A tryptophan in one of the strands of GldH, a gliding motility lipoprotein from Bacteroidales, marks the site addressed here, with hydrophobic side chains nearby. The binder is a nanobody, numbered sequentially along its chain rather than by an antibody scheme. Every structure below, and every gain or loss in binding, is a computational estimate, not a measurement.

Target sequence: MKIRSKVLLLFFFGGLMCSCAKNNYEPSVQWFKFNCRNTQKSFNIDFSLRVSATYKDETLPVMLEILSPSGIRYRDTLKIPVRQQGGDGLTTVVRSGVWRDILWHYRKNVSFPLTGRWLFTIYYLEPGTKEGKIKEFKLKVQ

Starting nanobody: QVQLVESGGGLVQVGGSLRLSCVVSGSDIRDSSIGWYRQAPGKRREMVADINPYGDTKYAGSVKGRFTISRDNAKKTSYLQMNNVKPEDTGVYYCRLLDFLVYWGQGTQVTVSS

Predicted starting complex, target first:
Amino acid sequence: MKIRSKVLLLFFFGGLMCSCAKNNYEPSVQWFKFNCRNTQKSFNIDFSLRVSATYKDETLPVMLEILSPSGIRYRDTLKIPVRQQGGDGLTTVVRSGVWRDILWHYRKNVSFPLTGRWLFTIYYLEPGTKEGKIKEFKLKVQ
Amino acid sequence: QVQLVESGGGLVQVGGSLRLSCVVSGSDIRDSSIGWYRQAPGKRREMVADINPYGDTKYAGSVKGRFTISRDNAKKTSYLQMNNVKPEDTGVYYCRLLDFLVYWGQGTQVTVSS
């Protein structure tokens, strides 16, 4: 039997991973890549999103995971302000009809200690109650 | 939300002293290195002093014996004591926190006048 490991693994993955519909079909995970070319350059890390005006909570709870080029993982539980503009100047909230447009400054004036690819992954902590109320979620490193 | 706020900068006469403070919010600094960097006009930002979590210090050769870095973890604060200042000490002084990312403050101006 000349089954190559890739073909056999694909078959077993297909069979074993059929219950993985949760991973690929859940809207609870978004990710963003950033390629750092200069460890001395400073950046801001900002979130932008659109939230339904009917969203009742003051914050949107998410978990941020950052994977460094060397494979080190950082996790931070965030409560993104989505209802009122904060007094600290870090949050802009603009009402647009049935939507609120949010700009949130997560980190200002940071640099990345390694060159290479940085992967940012967002997990919504309450995904079932947020479906259809959160749109256009973006993370920018600028 | 990690923020670094420097204070204590200003005008100081040659041979004088100045004390800079860096207050960190949004992070427990006990396991982080804190550093002071400076930038003169037209120059790259350069290390001045560093203090690791264990209290070990490191200084640029140009400031050794004149400057002292310290930290107070309970107050989440680092201090840079600048003694016997010289004209070449003029610049913007930045606090730096080395954690998973490198965090910078906005800087405080130090101007040494003759």

In the starting model, CDR3 supplies most of the contacts. The binder's Phe100 lies against target Ile66, Ser68, Ile72, Tyr74 and Trp118, and its Leu101 against target Phe112 and Trp118. Binder Val102 and framework Trp104 form backbone hydrogen bonds with target Ser111 and Asn109 respectively, while binder Tyr103 hydrogen-bonds to target Arg107 and touches target Val110. Each step mutates the current lead, initially this design.

Predicted binding after Phe100Asn + Leu101Phe is worse than that of the starting design. The model cannot place this variant reliably. A small polar amide is probably a poor substitute for a ring against target Ile66, Ile72 and Tyr74, though the bulkier residue at 101 may also contribute.

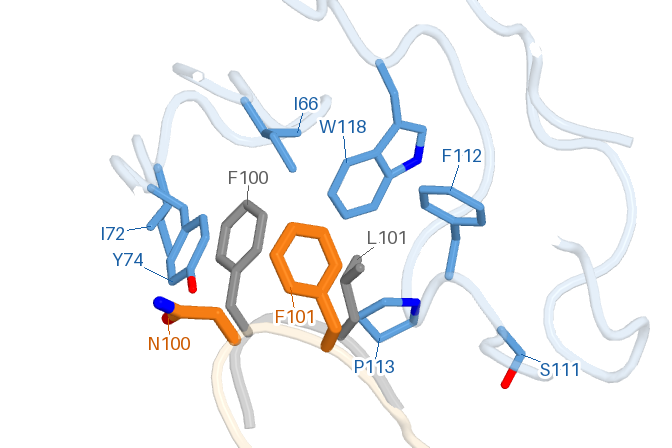
Phe100Asn + Leu101Phe overlaid on the earlier pose near target Tyr74, Phe112 and Trp118, with old side chains gray, new ones orange and target residues blue. These views use one predicted model apiece and draw its polar contacts as dashes; the discussion ignores those that don't recur across predictions.

The Phe100Leu + Tyr103Asn variant's affinity is estimated to be lower than the current lead's. No dependable pose emerges. Leucine stays hydrophobic but lacks a flat aromatic face, and asparagine may be too short to reach target Arg107 as tyrosine does.

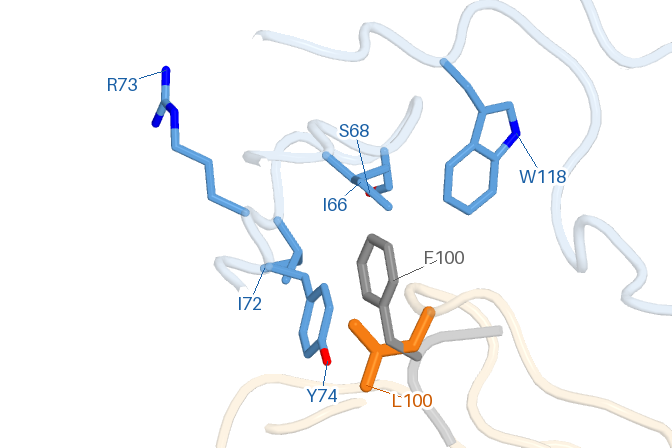
Phe100Leu beside target Ile66, Ile72, Tyr74 and Trp118.

Phe100Tyr + Leu101Met loosens the modelled hold on the target. Both mutations are conservative, yet the binding mode becomes uncertain. The added hydroxyl may be unwelcome in the largely nonpolar patch, or flexible methionine may fit target Phe112 and Trp118 less well than leucine.

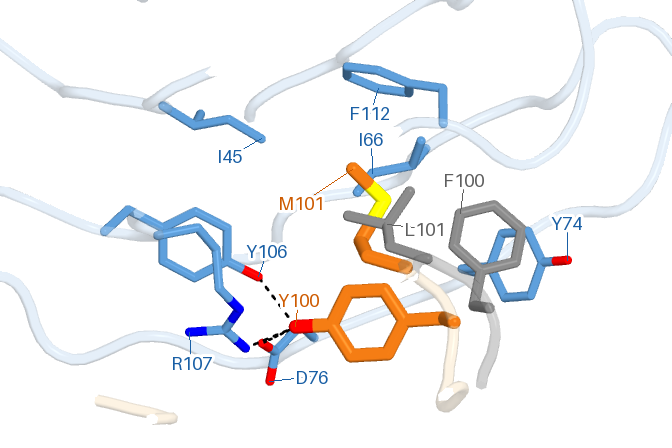
Phe100Tyr + Leu101Met with target Ile66, Tyr74 and Phe112.

Computed binding after Phe100Trp + Tyr103Asp is weaker, and the placement is again unreliable. Aspartate could in principle pair with target Arg107, but it gives up the ring that covers target Val110, while tryptophan may be too large for position 100.

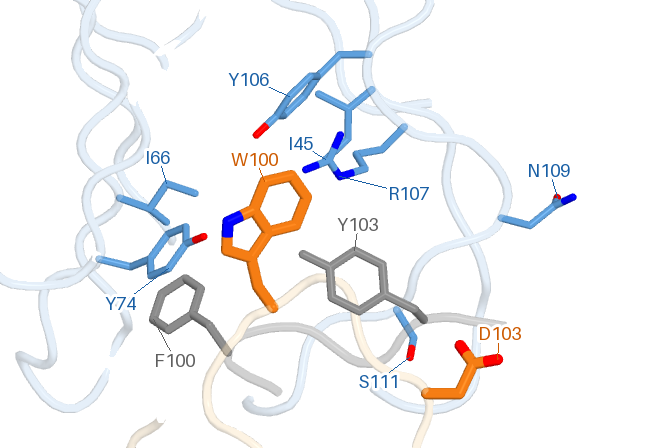
Phe100Trp + Tyr103Asp with target Ile66, Tyr74 and Arg107.

With Phe100Asp + Leu101Ile, binding is predicted to be worse than the current lead's. There is no trustworthy complex to inspect. Burying a carboxylate among hydrophobic side chains is costly, which plausibly matters more than the shifted branch at 101.

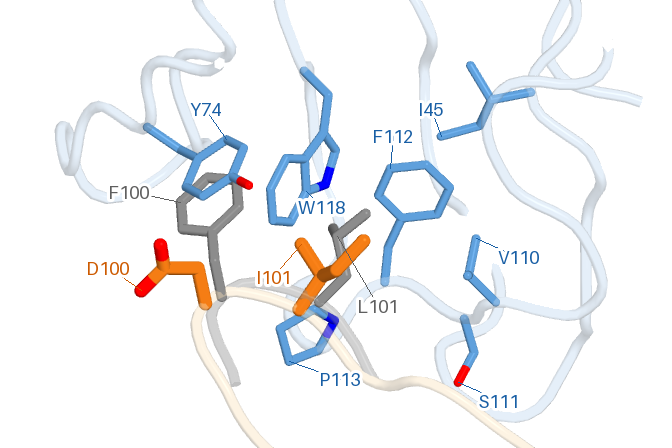
Phe100Asp + Leu101Ile superimposed on the earlier pose, near target Tyr74, Phe112 and Trp118.

The Asp31Ser + Asp99Lys variant's estimated affinity is higher, and it becomes the current lead. Neither position, in CDR1 and CDR3 respectively, touches the target consistently before or after. Elsewhere, binder Leu101 gains contact with target Val110 and binder Gln1 leaves target Tyr106. Removing the acidic groups might alter loop shape or electrostatics, but direct contacts do not explain the gain.

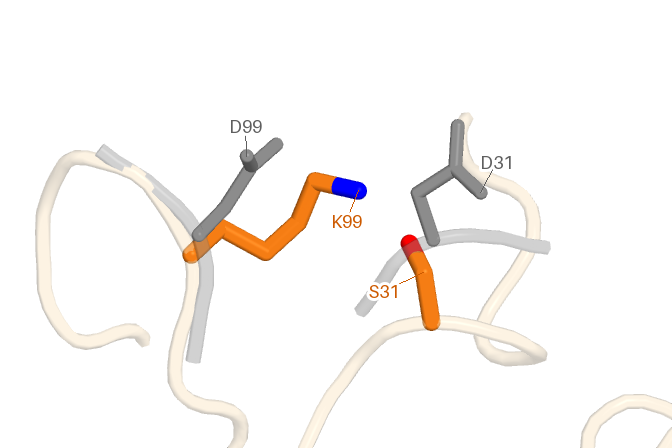
Asp31Ser + Asp99Lys, with no target residue near enough to draw.

Leu101Glu + Tyr103Leu leaves the predicted hold much looser. The pose becomes undefined even with binder Phe100 intact. Glutamate brings charge to where leucine meets target Val110, Phe112 and Trp118, and leucine at 103 cannot hydrogen-bond to target Arg107.

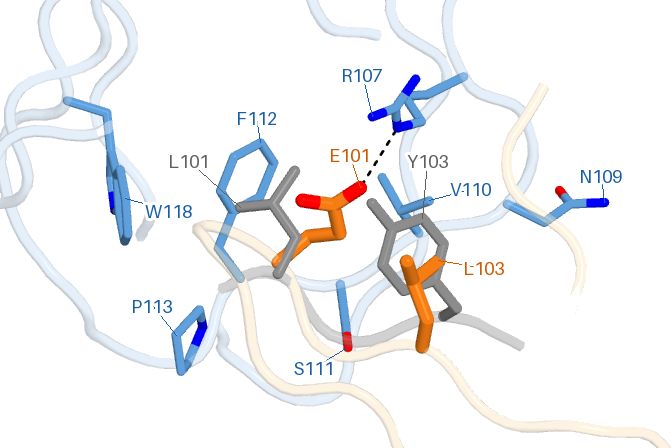
Leu101Glu + Tyr103Leu with target Arg107, Val110, Phe112 and Trp118.

Modelled binding after Phe100Pro + Val102Arg is far weaker, with no credible docking arrangement. Proline removes the aromatic ring and constrains the loop, possibly disturbing the nearby backbone pairing with target Ser111. Arginine also puts a long, charged chain where valine rests against target Pro113.

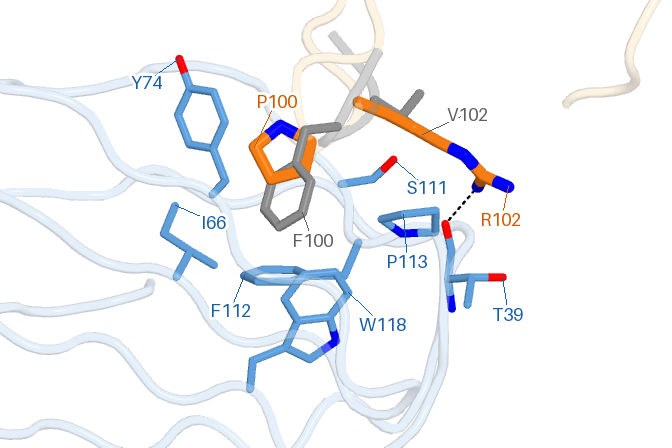
Phe100Pro + Val102Arg with target Tyr74, Ser111, Pro113 and Trp118.

Binding after Phe100Ser + Tyr103Asp is expected to be much worse than the current lead's. The model settles on no reliable position. Both aromatics give way to small polar residues, presumably leaving little to cover target Trp118 and Val110.

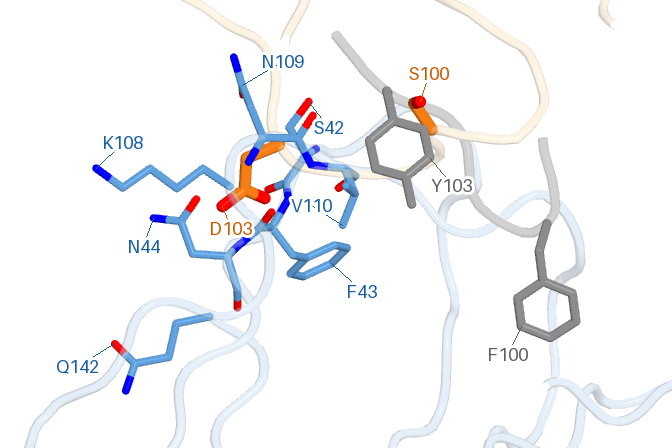
Phe100Ser + Tyr103Asp laid onto the earlier pose, with target Lys108, Asn109 and Val110.

The Tyr54Lys + Val102Ile variant's affinity is estimated to be higher, so both mutations carry forward. Position 54, in CDR2, has no persistent target contact with either side chain. Binder Ile102 keeps valine's backbone bond to target Ser111 and its packing against Ser111 and Pro113. The extra carbon may fill space better, but the unchanged contacts leave the cause open.

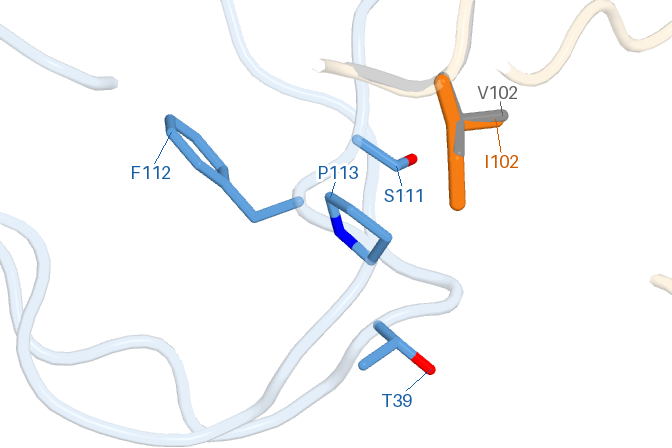
Val102Ile beside target Ser111 and Pro113.

Ile102Ser + Tyr103Trp tightens the computed hold, and this variant takes over as the current lead. Binder Ser102 gives up side-chain packing, but keeps the backbone pairing and adds a side-chain hydrogen bond to the backbone of target Ser111. Binder Trp103 stays on target Val110 while losing target Arg107.

The framework contacts shift too: binder Gln1 now packs against target Lys108 and bonds to its backbone, binder Arg45 forms a backbone hydrogen bond with target Gln40, and binder Trp104 leaves target Asn109. The gain may come from this broader reseating, and cannot be assigned to either mutation alone.

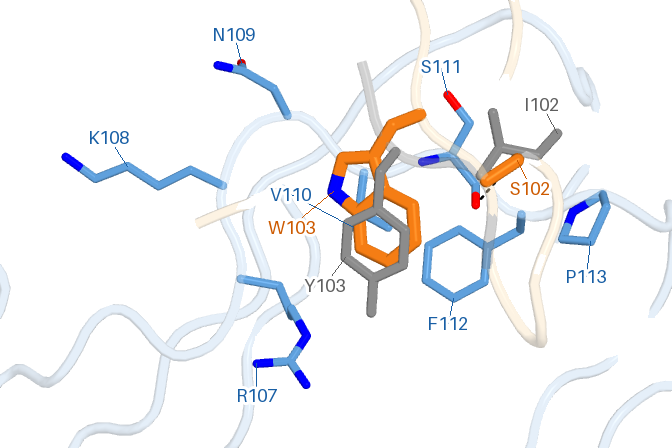
Ile102Ser + Tyr103Trp with target Arg107, Val110, Ser111 and Pro113.

Predicted binding after Leu98Glu + Ser102Trp is weaker. Binder Leu98, in CDR3, rests on target Pro113, whereas glutamate finds no stable partner. Binder Trp102 reaches target Thr39 and Pro113 and keeps the backbone pairing, but lacks serine's extra bond. Binder Trp103 and Trp104 return to target Arg107 and Asn109, while the Gln1 and Arg45 links to target Lys108 and Gln40 disappear, suggesting a slide back to the older seating.

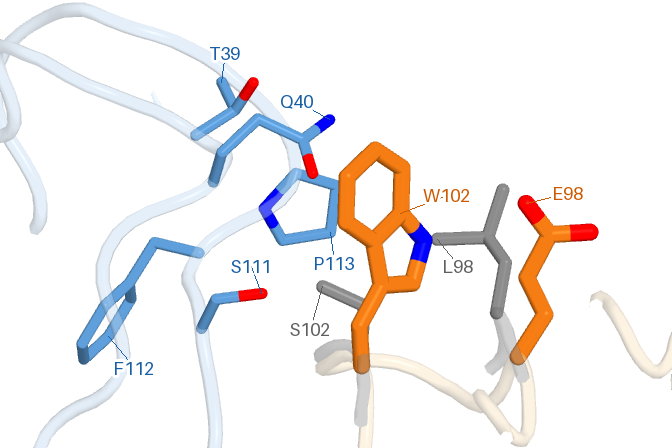
Leu98Glu + Ser102Trp with target Thr39, Ser111 and Pro113.

With Phe100Met + Leu101Tyr, modelled binding is far worse than the current lead's. No convincing pose remains. Exchanging the order of aromatic and aliphatic residues keeps the pair largely hydrophobic, so the surface around target Trp118 seems to select for shape as well.

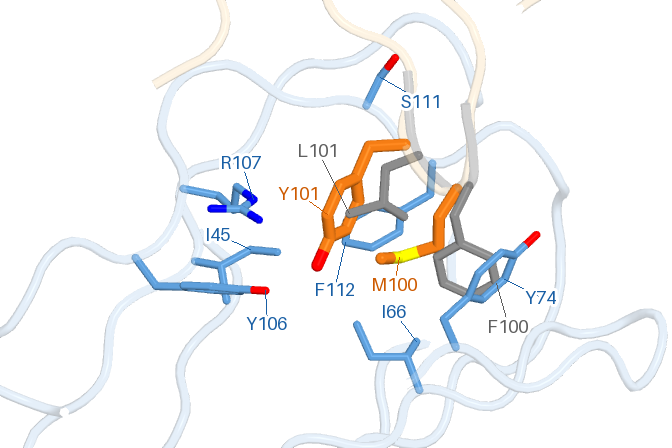
Phe100Met + Leu101Tyr with target Ile66, Tyr74 and Phe112.

The Phe100Leu + Ser102Ile variant's affinity is estimated to be much lower, and its placement is uncertain. Isoleucine removes the hydroxyl that bonds to target Ser111, but has docked at 102 before. The missing ring at 100 is therefore the likelier reason the pose is lost.

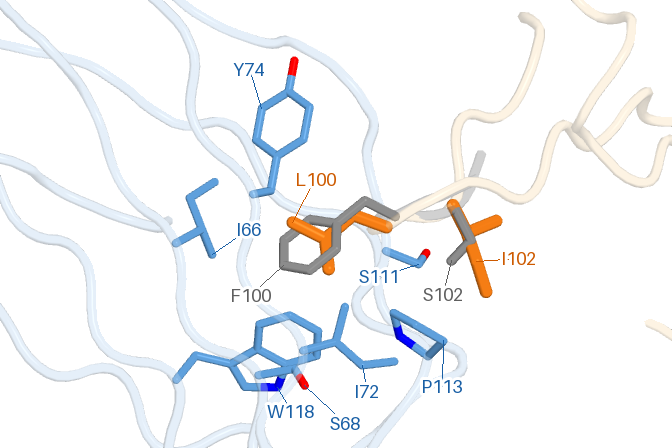
Phe100Leu + Ser102Ile with target Ile66, Tyr74, Ser111 and Trp118.

Lys99Asp + Trp103Tyr leaves the predicted hold much looser. Both mutations restore starting residues, and position 99 still makes no lasting contact. Binder Tyr103 recovers its hydrogen bond to target Arg107 and binder Trp104 its bonds to target Asn109, but binder Gln1 loses target Lys108 and binder Arg45 stops packing on target Gln40. The recovered bonds apparently do not offset the altered seating, the returned negative charge, or both.

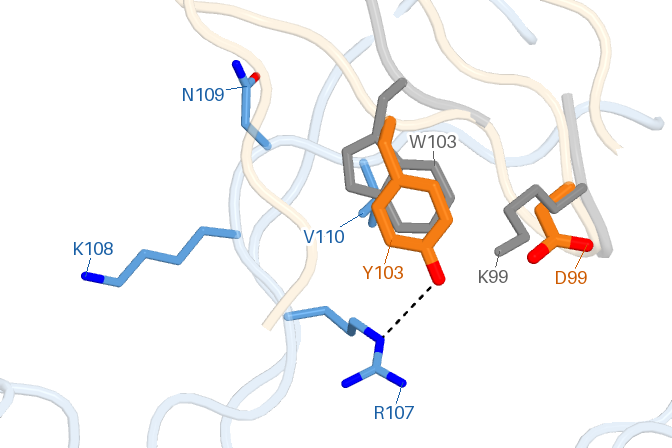
Lys99Asp + Trp103Tyr with target Arg107, Asn109 and Val110.

Computed binding after Ser31Thr + Ser102Ile is far weaker. Position 31 stays out of steady contact. Binder Ile102 regains packing on target Ser111 and Pro113 but sacrifices the side-chain hydrogen bond. Binder Trp103 and Trp104 again meet target Arg107 and Asn109, as binder Gln1 and Arg45 lose their packing on target Lys108 and Gln40. Serine thus appears to support the newer seating, though a contribution from Thr31 cannot be excluded.

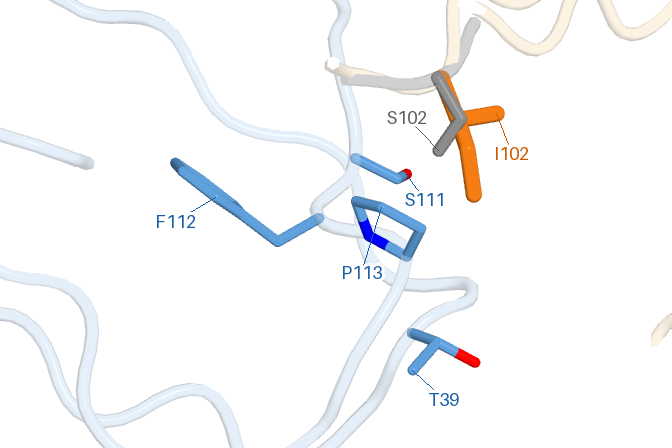
Ser102Ile beside target Ser111 and Pro113.

The best design overall carries Asp31Ser + Tyr54Lys + Asp99Lys + Val102Ser + Tyr103Trp. It is predicted to bind far better than the start, with a confidently modelled interface.

Final nanobody: QVQLVESGGGLVQVGGSLRLSCVVSGSDIRSSSIGWYRQAPGKRREMVADINPKGDTKYAGSVKGRFTISRDNAKKTSYLQMNNVKPEDTGVYYCRLLKFLSWWGQGTQVTVSS

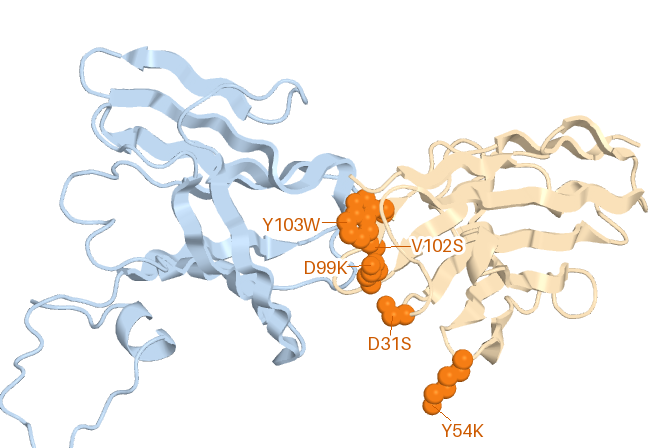
The whole final complex, with the target pale blue, the binder pale orange and side chains that differ from the start as orange spheres.

For this target, the predictions favor a hydrophobic CDR3 tip: binder Phe100 against target Ile66, Ile72, Tyr74 and Trp118, and binder Leu101 against target Val110, Phe112 and Trp118. Every variant that replaces either loses a reliable pose, although each also carries another mutation. Binder Leu98 adds a nonpolar contact with target Pro113.

Further along, they favor backbone pairing between binder position 102 and target Ser111, ideally with a small, hydrogen-bonding serine at 102 and tryptophan at 103 over target Val110. That combination accompanies framework contacts from binder Gln1 to target Lys108 and from binder Arg45 to target Gln40. Ser31, Lys54 and Lys99 belong to the favored binder without a clear contact role.

The models argue against charge or altered shape at binder positions 100 and 101, a nonaromatic residue at 103, and bulk at 102 once Trp103 is present. Restoring contacts with target Arg107 and Asn109 at the expense of those with Lys108 and Gln40 consistently goes with weaker predicted binding.